# Mutations in a nanobody against a PqqD family protein

The target is a PqqD family protein from Candidatus Competibacteraceae.

Target sequence: MPANSLSFRLCADVRYRQIADEGIVLRQQAGEVLVLNEVGARVVALLDEGLAPPGIVARLAAEFDADPGRLAIDVAGFVAELRAAGVIEEEACS

Starting nanobody, numbered sequentially rather than by an antibody scheme: QVQLVETGGGLVQPGGSLRLSCTASGFISRYKYTTWYRQAPGKQRELVAVIFKTGRMMNYTDSVRGRFTISRDNTKNMVYLQMNSLKPEDTAVYYCNVDNSDSWGQGTQVTVSS

All structures and effects on binding are computed, not measured, and reflect a model's assessment of each predicted interface.

1. The first mutant carries methionine in place of Gly55 and phenylalanine in place of Asn59, both in the binder's CDR2 loop. Gly55 grazes target Asn37, while Asn59 hydrogen-bonds to target Glu32 and rests against Leu34. The prediction for this pair: a far worse binder. No reliable bound arrangement emerges, so neither mutation can be singled out, and the starting design remains the current lead.

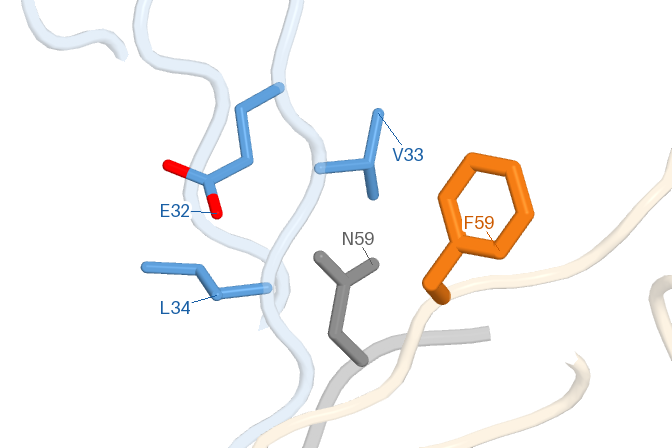
Phenylalanine (orange) in place of Asn59 (gray), overlaid on the earlier pose beside target Glu32, Val33 and Leu34 (blue). Each close-up shows one of several predicted models, with close polar atoms joined by dashes; the text follows the consensus of the predictions, so the two can differ.

2. Serine in place of Gly55 accompanies lysine in place of Arg56. Arg56 shares a backbone hydrogen bond with target Asn37 and lies against Asn37, Val39, Gly40 and Phe78. With these mutations, the binder's predicted hold on the target loosens greatly. The new contacts cannot be assigned. One possibility is that the loop needs a backbone shape that glycine adopts more easily than other residues.

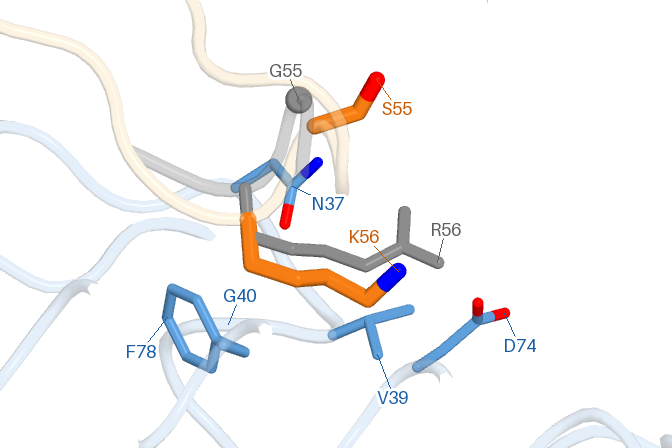
Lysine in place of Arg56 and serine in place of Gly55, with target Asn37, Asp74 and Phe78.

3. This mutant has isoleucine in place of Arg56 and glycine in place of Met58. The original residues pair their backbones with target Asn37 and Val35, respectively. The modelled effect on binding is to weaken it severely. The complex is too uncertain to inspect, but glycine removes a packing side chain and adds flexibility, which could unsettle the pairing with the target strand.

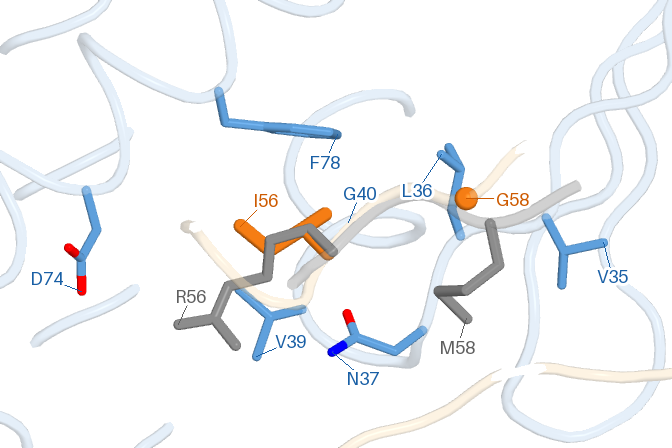
Isoleucine in place of Arg56 and glycine in place of Met58, with target Val35, Asn37 and Phe78.

4. Histidine in place of Phe52, which leans on target Glu81, is combined with glycine in place of Arg56. Given these mutations, the mutant is expected to fall far short of the current lead in binding the target. It has no dependable placement. Glycine would leave the surface around target Val39 and Phe78 uncovered, although the histidine may also contribute.

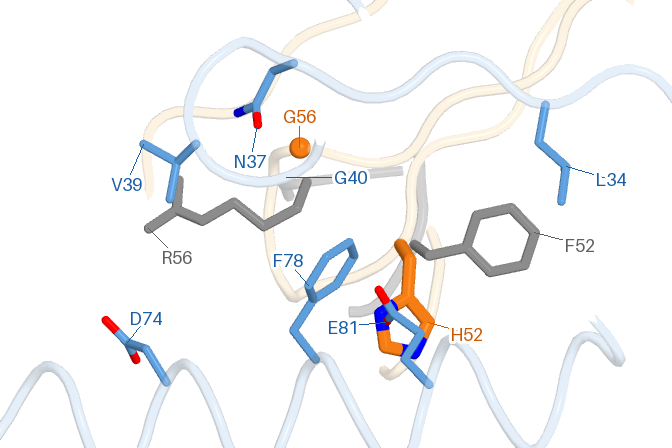
Glycine in place of Arg56 and histidine in place of Phe52, overlaid on the earlier pose near target Val39, Phe78 and Glu81.

5. Lysine stands in place of Thr54, and isoleucine in place of Met57. Thr54 sits against Gly77, Phe78 and Glu81 on a target helix and hydrogen-bonds to Glu81 through both backbone and side chain. Met57 contacts target Leu34, Leu36, Glu81 and Ala85. The computed result: a much poorer binder. No trustworthy contacts are available, but lysine is probably too long for the threonine site, and branched isoleucine may fit less well than flexible methionine.

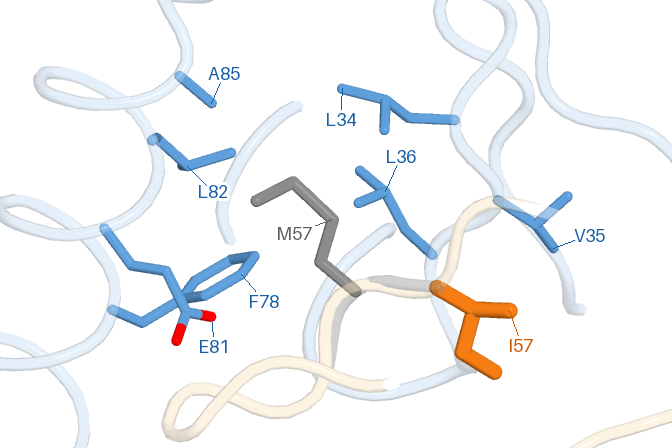
Isoleucine in place of Met57, overlaid on the earlier pose among target Leu34, Leu36, Glu81 and Ala85.

6. Methionine in place of Phe52 is paired with arginine in place of Asn59. Phe52 touches target Glu81, and Asn59 contacts target Glu32 and Leu34. With this pair, the modelled hold on the target tightens greatly, and the mutant becomes the current lead. Met52 only brushes Glu81, while Arg59 lies against Glu32 and Leu34 without the former hydrogen bond. A positive charge beside acidic Glu32 plausibly helps, though the two mutations are not tested separately.

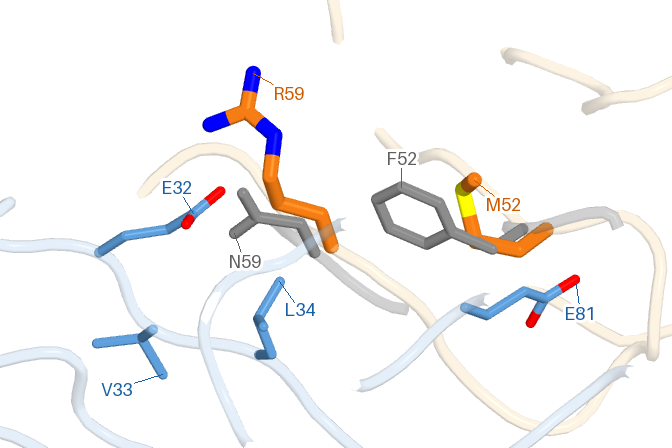
Arginine in place of Asn59 and methionine in place of Phe52, with target Glu32, Leu34 and Glu81.

7. The next mutations are arginine in place of Thr54, the partner of target Glu81, and tryptophan in place of Met57, which reaches target Leu34 and Leu36. Their predicted effect is to weaken binding sharply. The model finds no convincing complex. Both replacements are considerably larger and may crowd the space along the target's helix and strand.

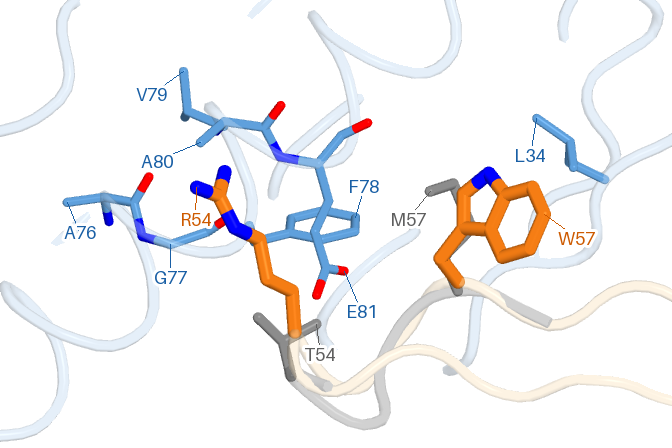
Tryptophan in place of Met57 and arginine in place of Thr54, overlaid on the earlier pose near target Leu34, Phe78 and Glu81.

8. Tyrosine in place of Met52 comes with arginine in place of Lys53. Met52 makes marginal contact with target Glu81, to which Lys53 donates a backbone hydrogen bond. This mutant is expected to roughly equal the current lead in binding, and it is not carried forward. Tyr52 is similarly peripheral, and Arg53 keeps both the backbone bond and the positive charge, which probably explains the similar result.

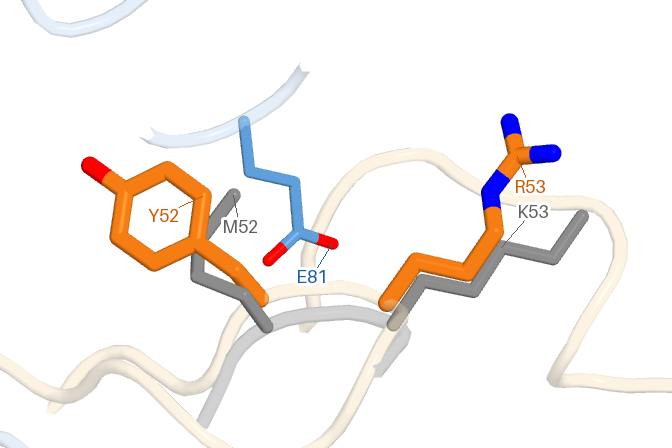
Arginine in place of Lys53 and tyrosine in place of Met52, with target Glu81.

9. Leucine in place of Thr54 is joined by lysine in place of Gly55. In the current lead, Thr54 bonds to target Glu81, and Gly55 makes a backbone hydrogen bond to target Asn37. The prediction: a far weaker binder. Its position on the target is unresolved. Leucine lacks the hydroxyl that engages Glu81, and losing glycine may strain the loop.

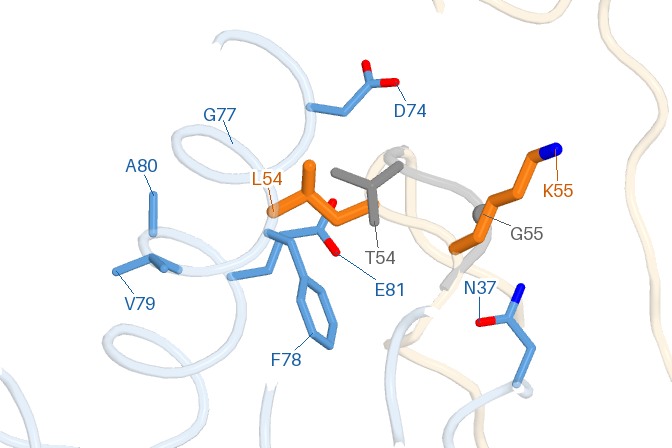
Leucine in place of Thr54 and lysine in place of Gly55, overlaid on the earlier pose near target Asn37, Gly77 and Glu81.

10. This mutant has lysine in place of Met52, at the fringe of the interface, and asparagine in place of Met57, which contacts target Leu34 and Leu36. With both, the computed hold on the target loosens markedly. No reliable structure shows why, but short, polar asparagine seems a poor match for the target's two leucines.

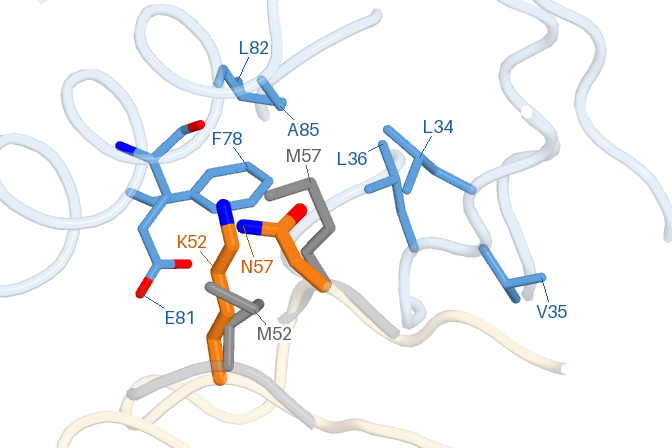
Asparagine in place of Met57 and lysine in place of Met52, overlaid on the earlier pose near target Leu34, Leu36 and Glu81.

11. Asparagine in place of Thr54 is combined with aspartate in place of Arg56. Both original residues touch target Phe78, and in the current lead Arg56 also forms a salt bridge with target Asp74. The expected effect on binding is to weaken it drastically. The new contacts are uncertain. Aspartate could be repelled by Asp74, and asparagine may not reproduce threonine's bonding geometry.

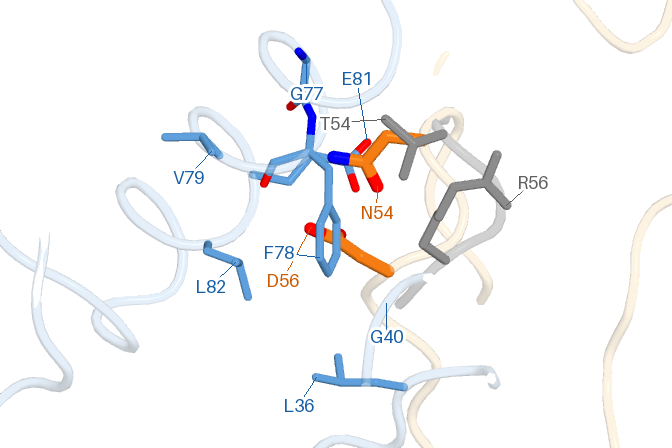
Aspartate in place of Arg56 and asparagine in place of Thr54, overlaid on the earlier pose near target Gly40, Phe78 and Glu81.

12. Aspartate in place of Thr54 and lysine in place of Arg56 alter the residues that engage target Glu81 and Asp74, respectively. The mutant is predicted to bind far less well than the current lead. No credible binding mode is found. Lysine preserves the charge at position 56, but aspartate would set a negative charge against Glu81, a likely penalty.

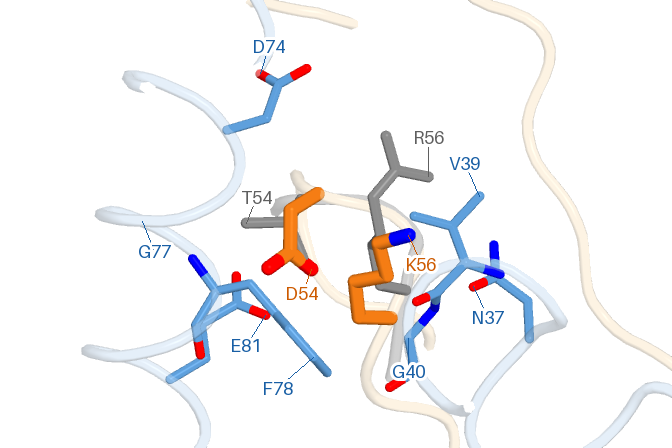
Lysine in place of Arg56 and aspartate in place of Thr54, overlaid on the earlier pose near target Asp74, Phe78 and Glu81.

13. Tyrosine in place of Arg56 accompanies proline in place of Arg59. Arg56 covers the patch around target Phe78, while Arg59 rests on target Glu32 and Leu34. The modelled outcome: a much worse binder. The interface cannot be placed with confidence. Proline may distort the backbone next to binder Met58, which pairs with the target strand, but the tyrosine's share is unknown.

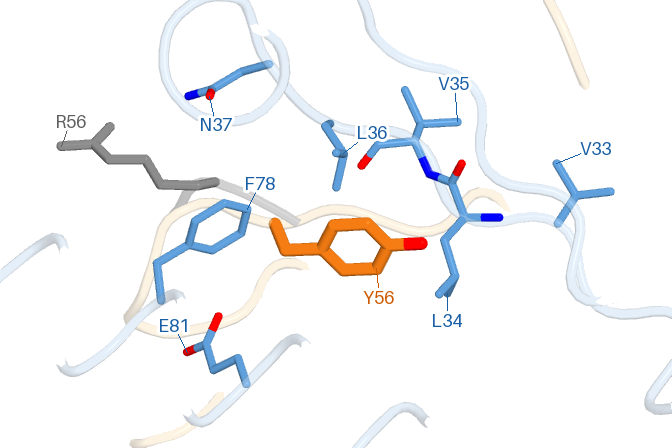
Tyrosine in place of Arg56, overlaid on the earlier pose near target Val35, Asn37 and Phe78.

14. Tyrosine in place of Met52 is paired with phenylalanine in place of Arg56. Met52 skims target Glu81, and Arg56 combines packing with its salt bridge to target Asp74. With these mutations, the predicted hold tightens, and the mutant becomes the current lead. Phe56 keeps the backbone bond to target Asn37 and contacts Asn37, Val39, Gly40, Asp74 and Phe78. Tyr52 lightly touches target Leu34 and Glu81, while binder Met57 loses contact with target Ala85. The phenyl ring may suit this largely nonpolar patch well enough to outweigh the lost salt bridge. Mutant 8, which also carries Tyr52, shows no gain, which points toward Phe56 without isolating it.

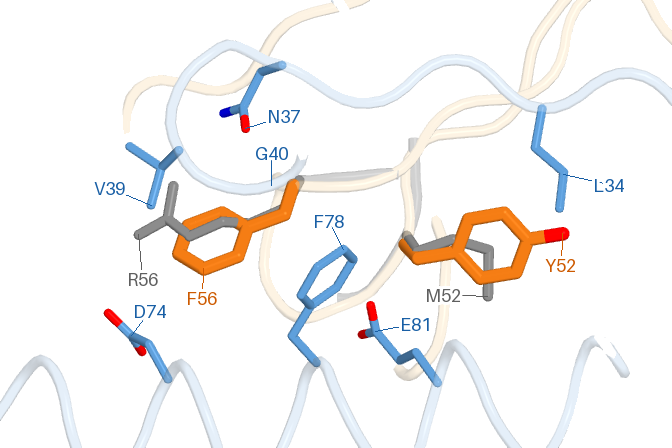
Phenylalanine in place of Arg56 and tyrosine in place of Met52, with target Leu34, Val39, Asp74 and Phe78.

15. In CDR1, aspartate stands in place of Ser29 and glutamine in place of Arg30. Neither original residue contacts the target consistently. The computed effect is to leave binding essentially as it is, and the current lead is retained. Asp29 just reaches target Arg70, and Gln30 finds no steady partner. These positions appear too peripheral for the charge changes to matter much.

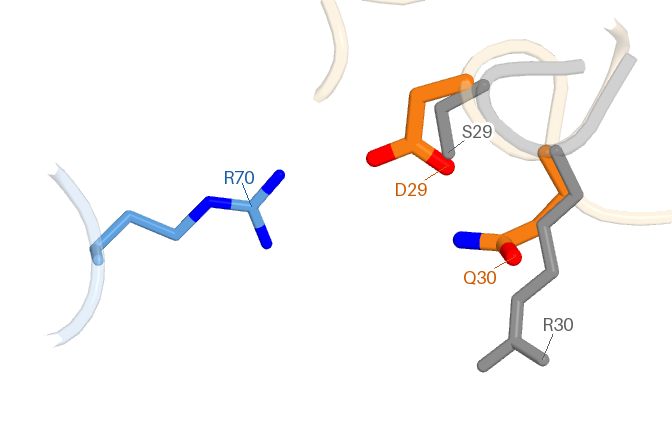
Aspartate in place of Ser29 and glutamine in place of Arg30, with target Arg70.

16. Proline in place of Phe56 comes with serine in place of Arg59. Phe56 covers the patch between target Asn37 and Phe78, and Arg59 now forms a salt bridge with target Glu32. Given this pair, the mutant is expected to fall short of the current lead in binding. Pro56 retains the backbone bond to Asn37 but lies against Phe78 alone, and Ser59 merely grazes target Val33 and Leu34. Binder Gly55 loses its bond to Asn37, although Met57 regains target Ala85. Reduced packing and the lost polar contacts probably account for the decline.

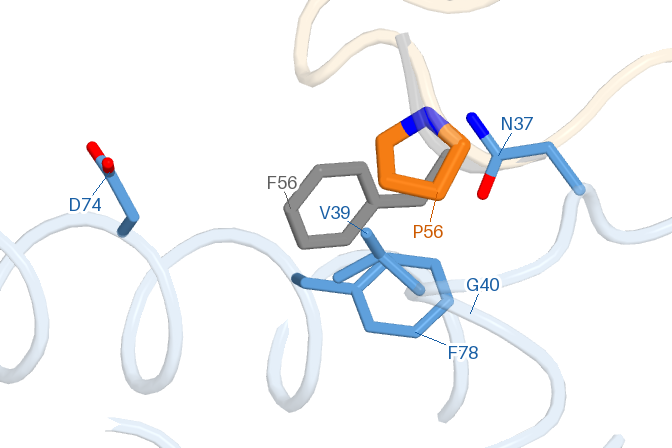
Proline in place of Phe56, with target Asn37, Val39, Gly40, Asp74 and Phe78.

17. Methionine in place of Phe56 and phenylalanine in place of Arg59 alter the same contacts around target Phe78 and Glu32. The prediction: no appreciable change in binding, so the current lead stays. Met56 reproduces the contacts of Phe56, and Phe59 rests on target Glu32 and Leu34 without a salt bridge. Covering these surfaces may matter more than a particular ring or charge, although opposing effects could cancel.

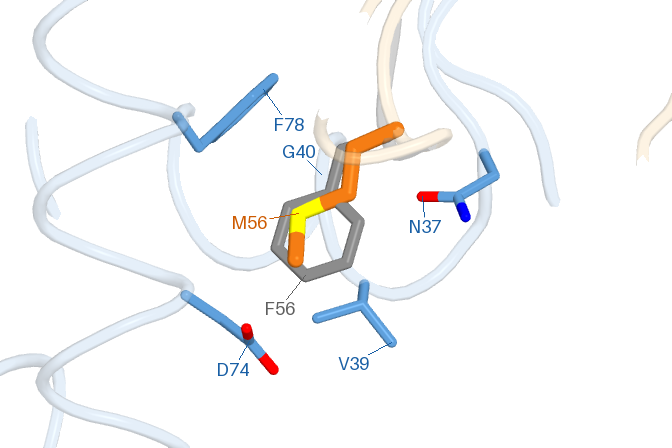
Methionine in place of Phe56, with target Asn37, Val39, Gly40, Asp74 and Phe78.

The best design overall is mutant 14, with tyrosine in place of Phe52, phenylalanine in place of Arg56 and arginine in place of Asn59. Its interface is modelled with confidence, and it is predicted to bind far better than the starting nanobody.

Final sequence: QVQLVETGGGLVQPGGSLRLSCTASGFISRYKYTTWYRQAPGKQRELVAVIYKTGFMMRYTDSVRGRFTISRDNTKNMVYLQMNSLKPEDTAVYYCNVDNSDSWGQGTQVTVSS

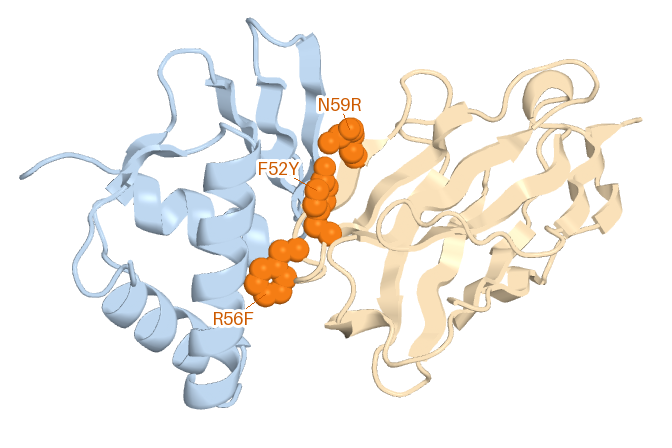
The final complex, with the target pale blue, the binder pale orange and the side chains that differ from the start as orange spheres.

For this target, the predictions favor a CDR2 that pairs with the strand and loop at Val35 and Asn37 while resting against the helix bearing Phe78 and Glu81. Backbone hydrogen bonds link binder Lys53 and Thr54 to target Glu81, binder Gly55 and Phe56 to target Asn37, and binder Met58 to target Val35. Framework residues Tyr60 and Arg65 add contacts with target Val35 and Val33.

The favored binder side chains are a small, hydroxyl-bearing threonine at 54, glycine at 55, and flexible, nonpolar methionines at 57 and 58. Position 56 does best with a sizeable hydrophobic residue, phenylalanine or methionine. Position 59 favors a side chain large enough to cover target Glu32 and Leu34, either arginine or, alongside Met56, phenylalanine. Position 52 accepts phenylalanine, methionine or tyrosine.

The predictions argue against bulk or charge at 54, replacing Gly55 or Met57, glycine at 56 or 58, aspartate at 56, and proline at 56 or 59. Because every mutant carries two mutations, these preferences for individual positions remain inferences.